Substitutions in a minibinder against corrinoid adenosyltransferase

The target is a bacterial corrinoid adenosyltransferase: MYIFASALIYNLGMKIYTKTGDSGTTSLFGGRRVGKDSARIAAYGTVDELNSLIGLIISDLQQYSSSERSESRSGSRPASQRGEQAQTITDNKKIVKKLLRIQSELFVLGADLATPADIKIKAPRIKKSFVIRLEREIDKWSASLPVLKNFILPGGGKVGSKLHLARSIARRAEWSLVALSKEETINKNTQMYINRLSDWFFVAARHVNKGERQEEKVWRGRG

The starting minibinder, which serves as the first template: MNLELAFLFEQAQSYLGLLFTDEESEEIDEVFDRASEEDQKIIIEFLFDLAIGERPSEEEMRRKLRKLDPEIAEEFMEVVRRALKRNQ

Every binding outcome here is judged from a predicted interface, so structures and outcomes alike are computed, not measured.

Problem. In the binder, Glu10 of helix 1 rests against target Lys97, Leu100 and Arg101, while Asp29 of helix 2 forms a salt bridge with that same lysine. Does E10D/D29S compromise predicted binding relative to the template?

Solution. Yes, severely, and the mutant cannot be placed reliably on the target. Aspartate pulls the carboxylate closer to the backbone, and serine removes a charged partner of target Lys97. Either change could be responsible.

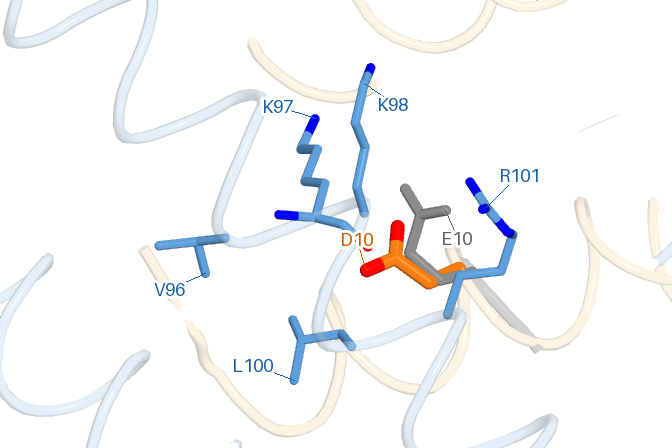
E10D overlaid on the template's pose, with the old side chain gray, the new one orange, and target residues including Lys97, Leu100 and Arg101 blue. Dashes in these pictures mark polar contacts in a single prediction; the text goes by what most predictions agree on, which may be fewer bonds.

Problem. Binder Ser14, in helix 1, hydrogen-bonds to target Glu105 and touches Phe130. Binder Asp22, in helix 2, pairs with target Arg136. Imagine a mutant differing from the template only by S14E/D22E. How would its predicted affinity compare?

Solution. It is predicted to be far lower, and no dependable binding mode emerges. Glutamate at 14 probably crowds a small site and repels target Glu105, although lengthening the acid at 22 may also contribute.

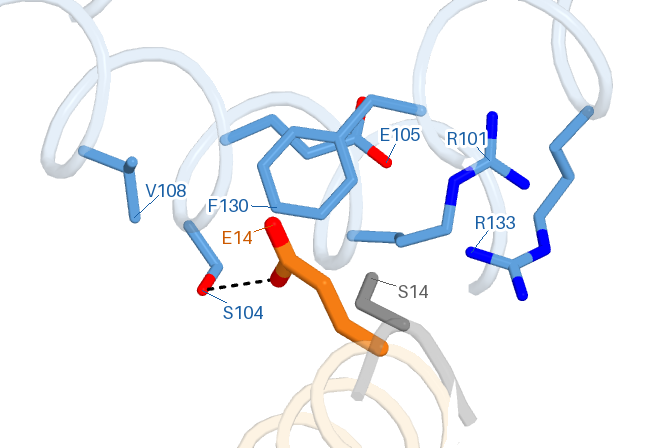
S14E among target Arg101, Ser104, Glu105, Phe130 and Arg133.

Problem. L3E/D22K replaces binder Leu3, which lies against target Gln62 at the start of helix 1, and binder Asp22, the partner of target Arg136. Gain, loss or no change in predicted binding?

Solution. A large loss, with the modelled arrangement left uncertain. Lysine at 22 would face another positive charge, plausibly turning attraction into repulsion. That effect cannot be separated from the cost of making position 3 acidic.

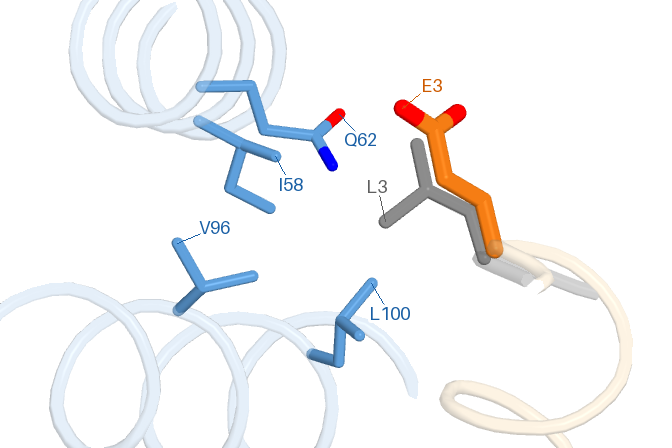
L3E on the template's pose, near target Ile58, Gln62, Val96 and Leu100.

Problem. L3E/E10N alters two helix 1 residues of the binder: Leu3, beside target Gln62, and Glu10, beside target Lys97, Leu100 and Arg101. Is predicted binding better afterward, or not?

Solution. It is much worse, and the new contacts cannot be assigned. A carboxylate may be a poor replacement for leucine's nonpolar surface, while asparagine's shorter reach may put a polar group where glutamate has methylenes.

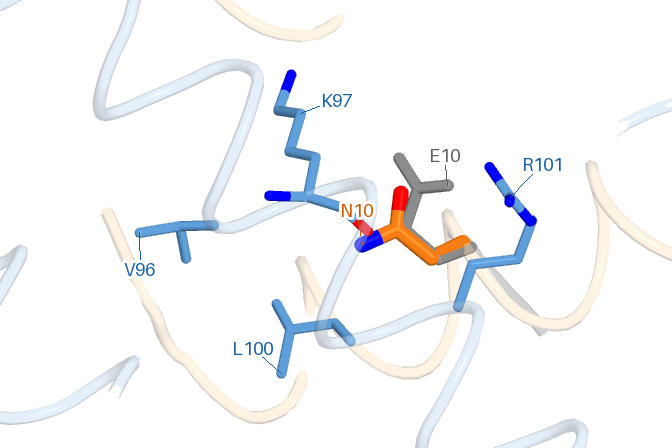
E10N on the template's pose, beside target Val96, Lys97, Leu100 and Arg101.

Problem. Binder Gly17, in the loop after helix 1, makes a backbone hydrogen bond to target Arg133. Suppose we need predicted binding at least as good as the template's. Does G17Y clear that bar?

Solution. No, it falls far short and yields no credible complex. Glycine allows backbone angles that other residues resist, so tyrosine may distort the loop that meets target Arg133. Its ring may also simply lack room.

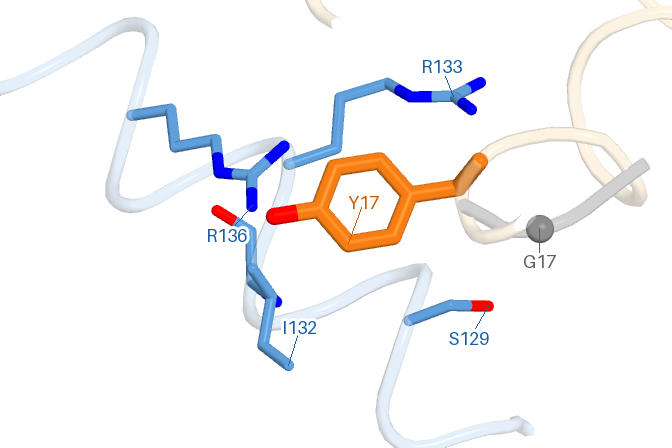
G17Y on the template's pose, near target Ser129, Ile132, Arg133 and Arg136.

Problem. E10I puts a hydrophobic residue where binder Glu10 meets target Lys97, Leu100 and Arg101. How does this mutant compare with the template in predicted affinity?

Solution. It falls far below, with no well-defined placement. Here position 10 alone accounts for the loss. Isoleucine branches right beside the backbone, and that bulk may fit badly where the slender, flexible stem of glutamate is accommodated.

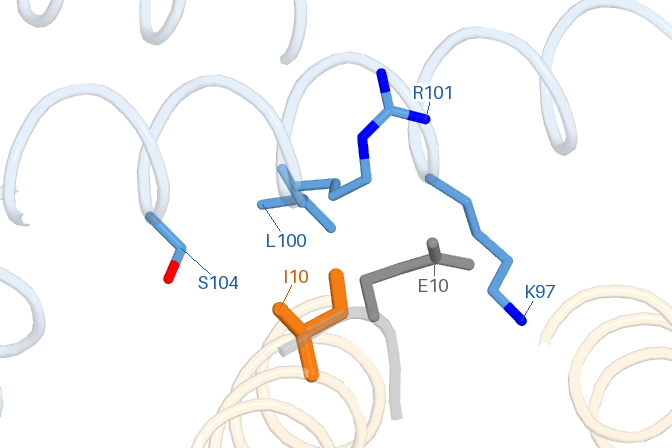
E10I with target Lys97, Leu100, Arg101 and Ser104.

Problem. Binder Gln11, in helix 1, sits against target Ser104. Q11E keeps roughly its shape and adds a negative charge. Does it compromise predicted binding?

Solution. No, it is an improvement, and Q11E is carried into the template. Glu11 still lies against target Ser104, so the contacts do not explain the gain. A more acidic helix may suit a target surface rich in lysine and arginine.

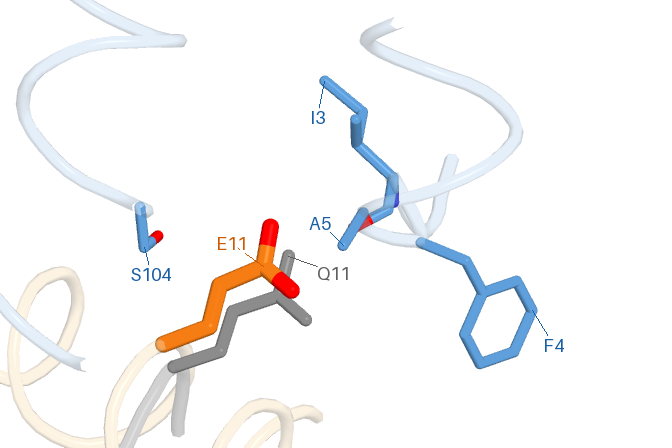
Q11E with target Ile3, Phe4, Ala5 and Ser104.

Problem. In this template, binder Glu26 of helix 2 forms a salt bridge with target Lys94, and binder Asp49 of helix 3 hydrogen-bonds to target Tyr2. Imagine changing only E26R/D49E. How would the expected affinity compare?

Solution. It is expected to be much lower, and the binder's position becomes unclear. Arginine at 26 probably repels the nearby target lysines. The extra methylene at 49 could also misplace a hydrogen bond, so neither substitution takes sole blame.

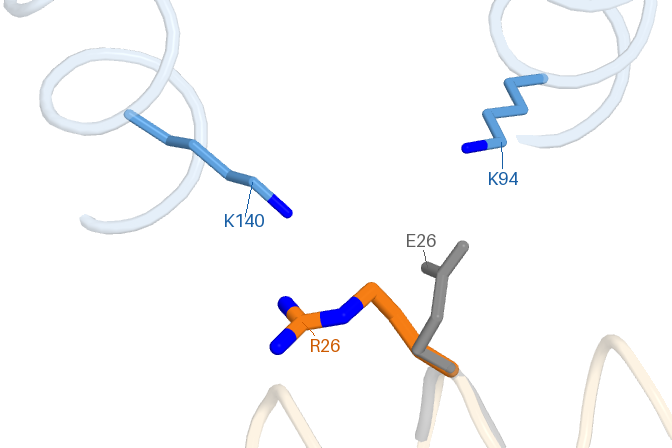
E26R on the template's pose, with target Lys94 and Lys140.

Problem. The binder's loop residue Leu18 leans on target Ile132, and its Asp22 pairs with target Arg136. Is a gain, a loss or no change predicted from L18D/D22E?

Solution. A large loss, without a trustworthy bound structure. Aspartate beside an isoleucine would give up hydrophobic contact and be costly to shield from water. D22E again travels with another substitution, leaving its own effect unknown.

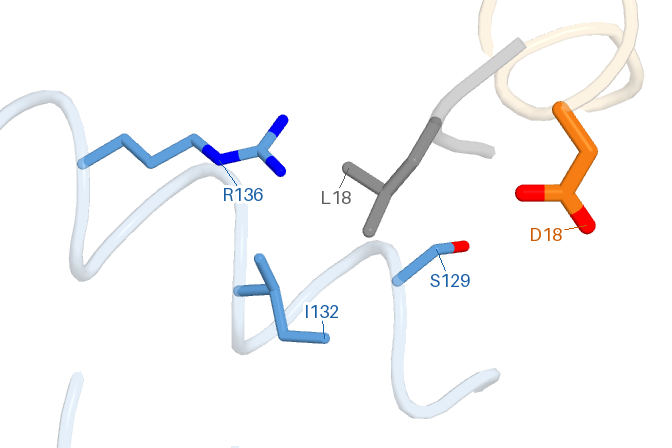
L18D beside target Ser129, Ile132 and Arg136.

Problem. Binder Gln13, in helix 1, hydrogen-bonds through its backbone to target Arg133, and binder Phe48, in helix 3, contacts target Tyr2. Is modelled binding better after Q13I/F48M, or not?

Solution. Better, yes, and both substitutions join the template. Ile13 keeps the backbone bond, which needs no particular side chain, and Met48 settles against target Phe4. Binder Ser14 exchanges its contact with target Phe130 for one with Arg101. Flexible methionine may adapt well to the target's aromatic N-terminal segment, but the gain belongs to the pair.

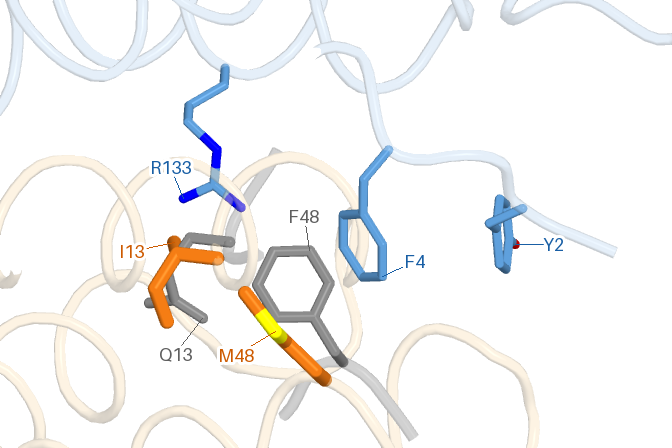
Q13I/F48M with target Tyr2, Phe4 and Arg133.

Problem. Binder Glu10 still lies against target Lys97, Leu100 and Arg101. A mutant must at least match the template in predicted binding. Does E10L qualify?

Solution. No, it misses by a wide margin, and its placement is unresolved. Leucine favors helices, so poor helix formation is an unlikely cause. Like aspartate, asparagine and isoleucine, it branches nearer the backbone than glutamate does, which suggests a problem of shape.

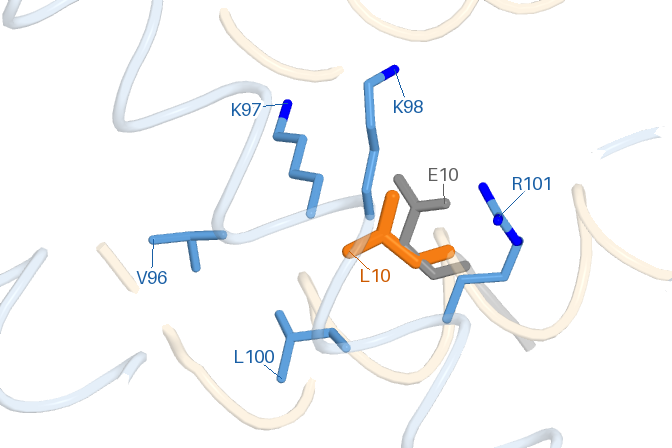
E10L on the template's pose, near target Lys97, Leu100 and Arg101.

Problem. Binder Glu11 now touches target Phe4 and Ser104, and hydrogen-bonds to the target's Ala5 and Ser6 backbone and Ser6 side chain. Binder Ala51, in helix 3, also touches Phe4. How does E11T/A51Y compare with the template in computed affinity?

Solution. It matches closely, and the template stays. The binder shifts: Thr11 touches and hydrogen-bonds to target Ser104, while Tyr51 only grazes target Lys127. Binder Ile13 loses its bond to target Arg133, and binder Ser14 and Tyr15 lose their packing against target Glu105 and Phe4, respectively. The new hydrogen bond may help offset these losses.

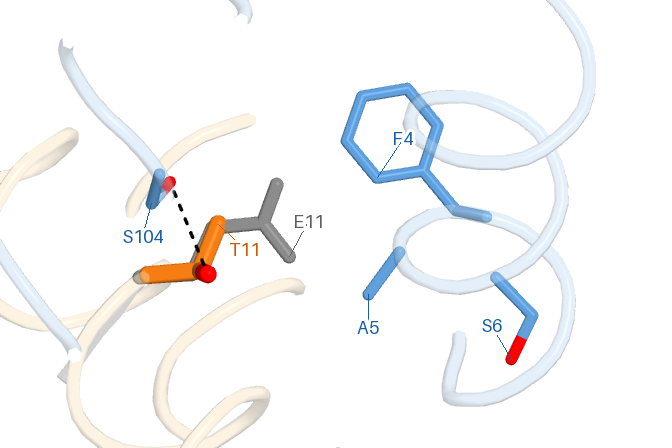
E11T with target Phe4, Ala5, Ser6 and Ser104.

Problem. E10D/D22Q shortens binder Glu10, next to target Lys97, Leu100 and Arg101, and neutralizes binder Asp22, opposite target Arg136. Does it compromise predicted binding?

Solution. Yes, greatly, leaving no reliable picture of the interface. Glutamine can hydrogen-bond to arginine but cannot preserve a salt bridge. Both mutants containing E10D fare badly, consistent with an awkward fit at 10, though neither isolates it.

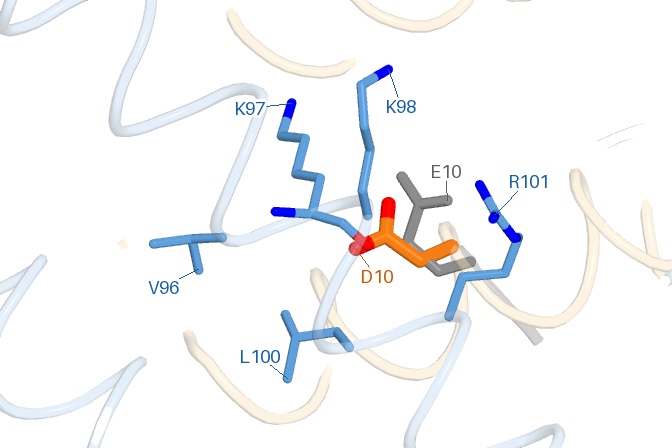
E10D on the template's pose, near target Lys97, Leu100 and Arg101.

Problem. Binder Ala6, in helix 1, makes only glancing contact with target Leu100. Picture the template with A6L as its sole change. How would the predicted affinity compare?

Solution. It is predicted to be lower. Leu6 does reach target Lys97 and Leu100, but binder Met1 loses contact with target Lys93 and Val96. The larger side chain may prop the binder's N terminus away from the target helix, costing more than it adds.

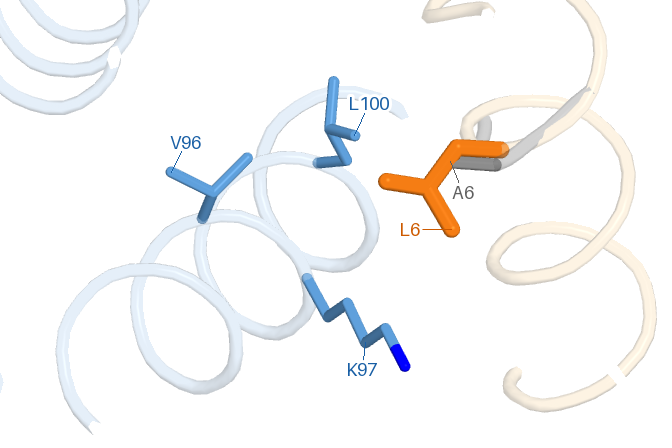
A6L beside target Val96, Lys97 and Leu100.

Problem. E10G/I52Q removes the binder side chain that meets target Lys97, Leu100 and Arg101, and puts a polar residue where binder Ile52, in helix 3, touches target Phe4. Gain, loss or no change in predicted binding?

Solution. A gain, and both substitutions enter the template. Gly10 just brushes target Arg101, and Gln52 retains the Phe4 contact. Binder Phe9, Ile13 and Ser14 gain packing against target Lys97, Arg133 and Phe130, respectively, while binder Ser14, Tyr15 and Asp29 lose it against target Arg101, Val108 and Lys97. Evidently an acid at 10 is dispensable in this setting. Glycine may let neighboring residues settle where branched side chains obstruct them, but its effect is not separated from that of I52Q.

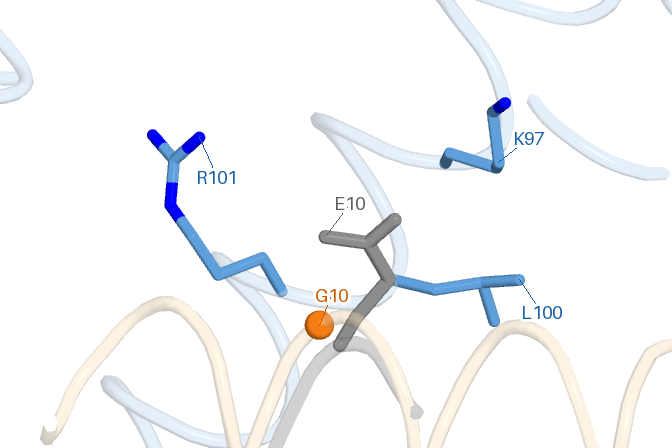
E10G with target Lys97, Leu100 and Arg101.

Problem. Binder Glu11 nestles against target Phe4 and Ser6, hydrogen-bonding to the Ser6 hydroxyl and the backbone of target Ala5 and Ser6. Is predicted binding better after E11Y, or not?

Solution. No, it is worse. Tyr11 touches target Leu8 and makes none of those bonds. Binder Tyr15 and Gln52 lose target Phe4, and binder Phe20 loses its backbone bond to target Arg136, although binder Glu26 gains a salt bridge with target Lys94. The ring probably cannot fit the polar niche that glutamate occupies.

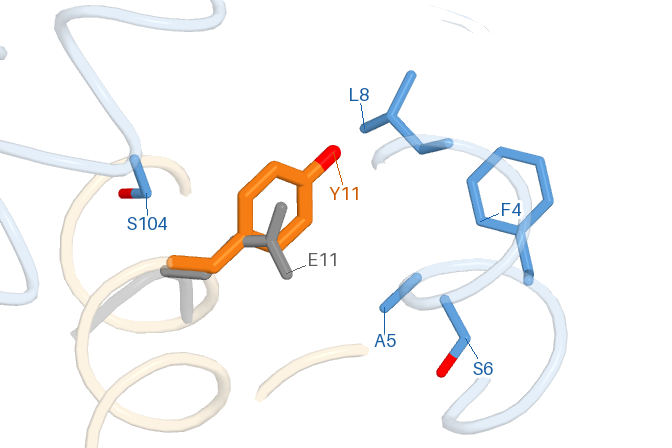
E11Y with target Phe4, Ala5, Ser6, Leu8 and Ser104.

Problem. Binder Tyr15, in helix 1, sits among target Tyr2, Phe4 and Phe130 and hydrogen-bonds to the backbone of target Ile3. Binder Ala51 lightly contacts the same Tyr2 and Phe4. How does Y15R/A51L compare with the template in predicted affinity?

Solution. It falls far short. Arg15 merely skims target Lys127, and Leu51 finds no consistent partner. Binder Glu11 loses its bonds to target Ser6, and binder Phe9 leaves target Lys97. New packing of binder Leu18 against target Ser129, and binder Asp29 against Lys97, does not compensate. Breaking up the aromatic cluster is a likely cause, though A51L may contribute.

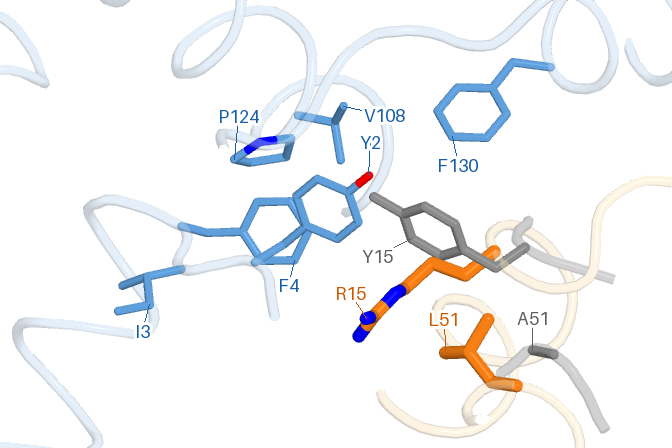
Y15R/A51L with target Tyr2, Ile3, Phe4, Val108, Pro124 and Phe130.

The best design overall carries E10G/Q11E/Q13I/F48M/I52Q and is predicted to bind far better than the start, with a confidently modelled interface.

Its sequence is: MNLELAFLFGEAISYLGLLFTDEESEEIDEVFDRASEEDQKIIIEFLMDLAQGERPSEEEMRRKLRKLDPEIAEEFMEVVRRALKRNQ

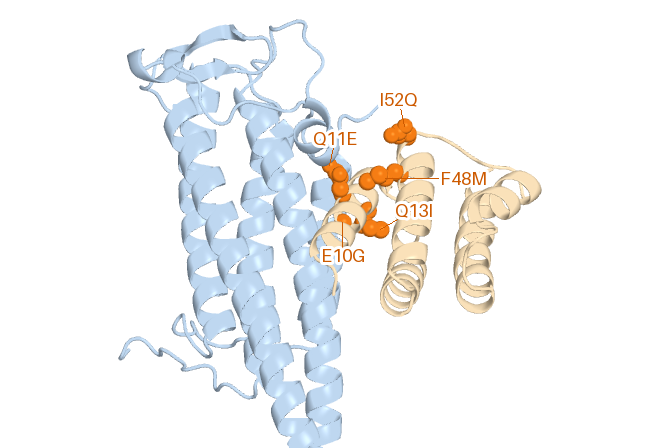
The final complex, with the target pale blue, the binder pale orange, and side chains that differ from the start as orange spheres.

The predictions favor a binder whose first helix carries much of the interface. Nonpolar Met1, Leu3 and Phe7 cover the target's helical surface, with Phe7 against target Leu100, Gln103, Ser104 and Phe107. Binder Tyr15 supplies an aromatic ring to target Tyr2, Phe4 and Phe130, and the small, polar Ser14 bonds to target Glu105. Glutamate at binder position 11, bonded to target Ala5 and Ser6, is the only substitution that improves predicted binding on its own, although threonine there is tolerated alongside A51Y. Ile13 with Met48, and Gly10 with Gln52, are favored as pairs.

Beyond helix 1, the favored binder keeps Gly17 beside target Arg133 and hydrophobic Leu18 against target Ile132. Its second helix presents acids to the target's basic residues: Asp22 to Arg136, Glu26 to Lys140, Glu30 to Lys94, and Asp29 and Asp33 to Lys97.

The predictions disfavor leucine at binder position 6, tyrosine at 11 or 17, and branched hydrophobic side chains at 10. On the weaker evidence of paired substitutions, they also argue against aspartate or asparagine at 10, acids at 3, 14 or 18, positive charges at 22 or 26, and losing the ring at 15.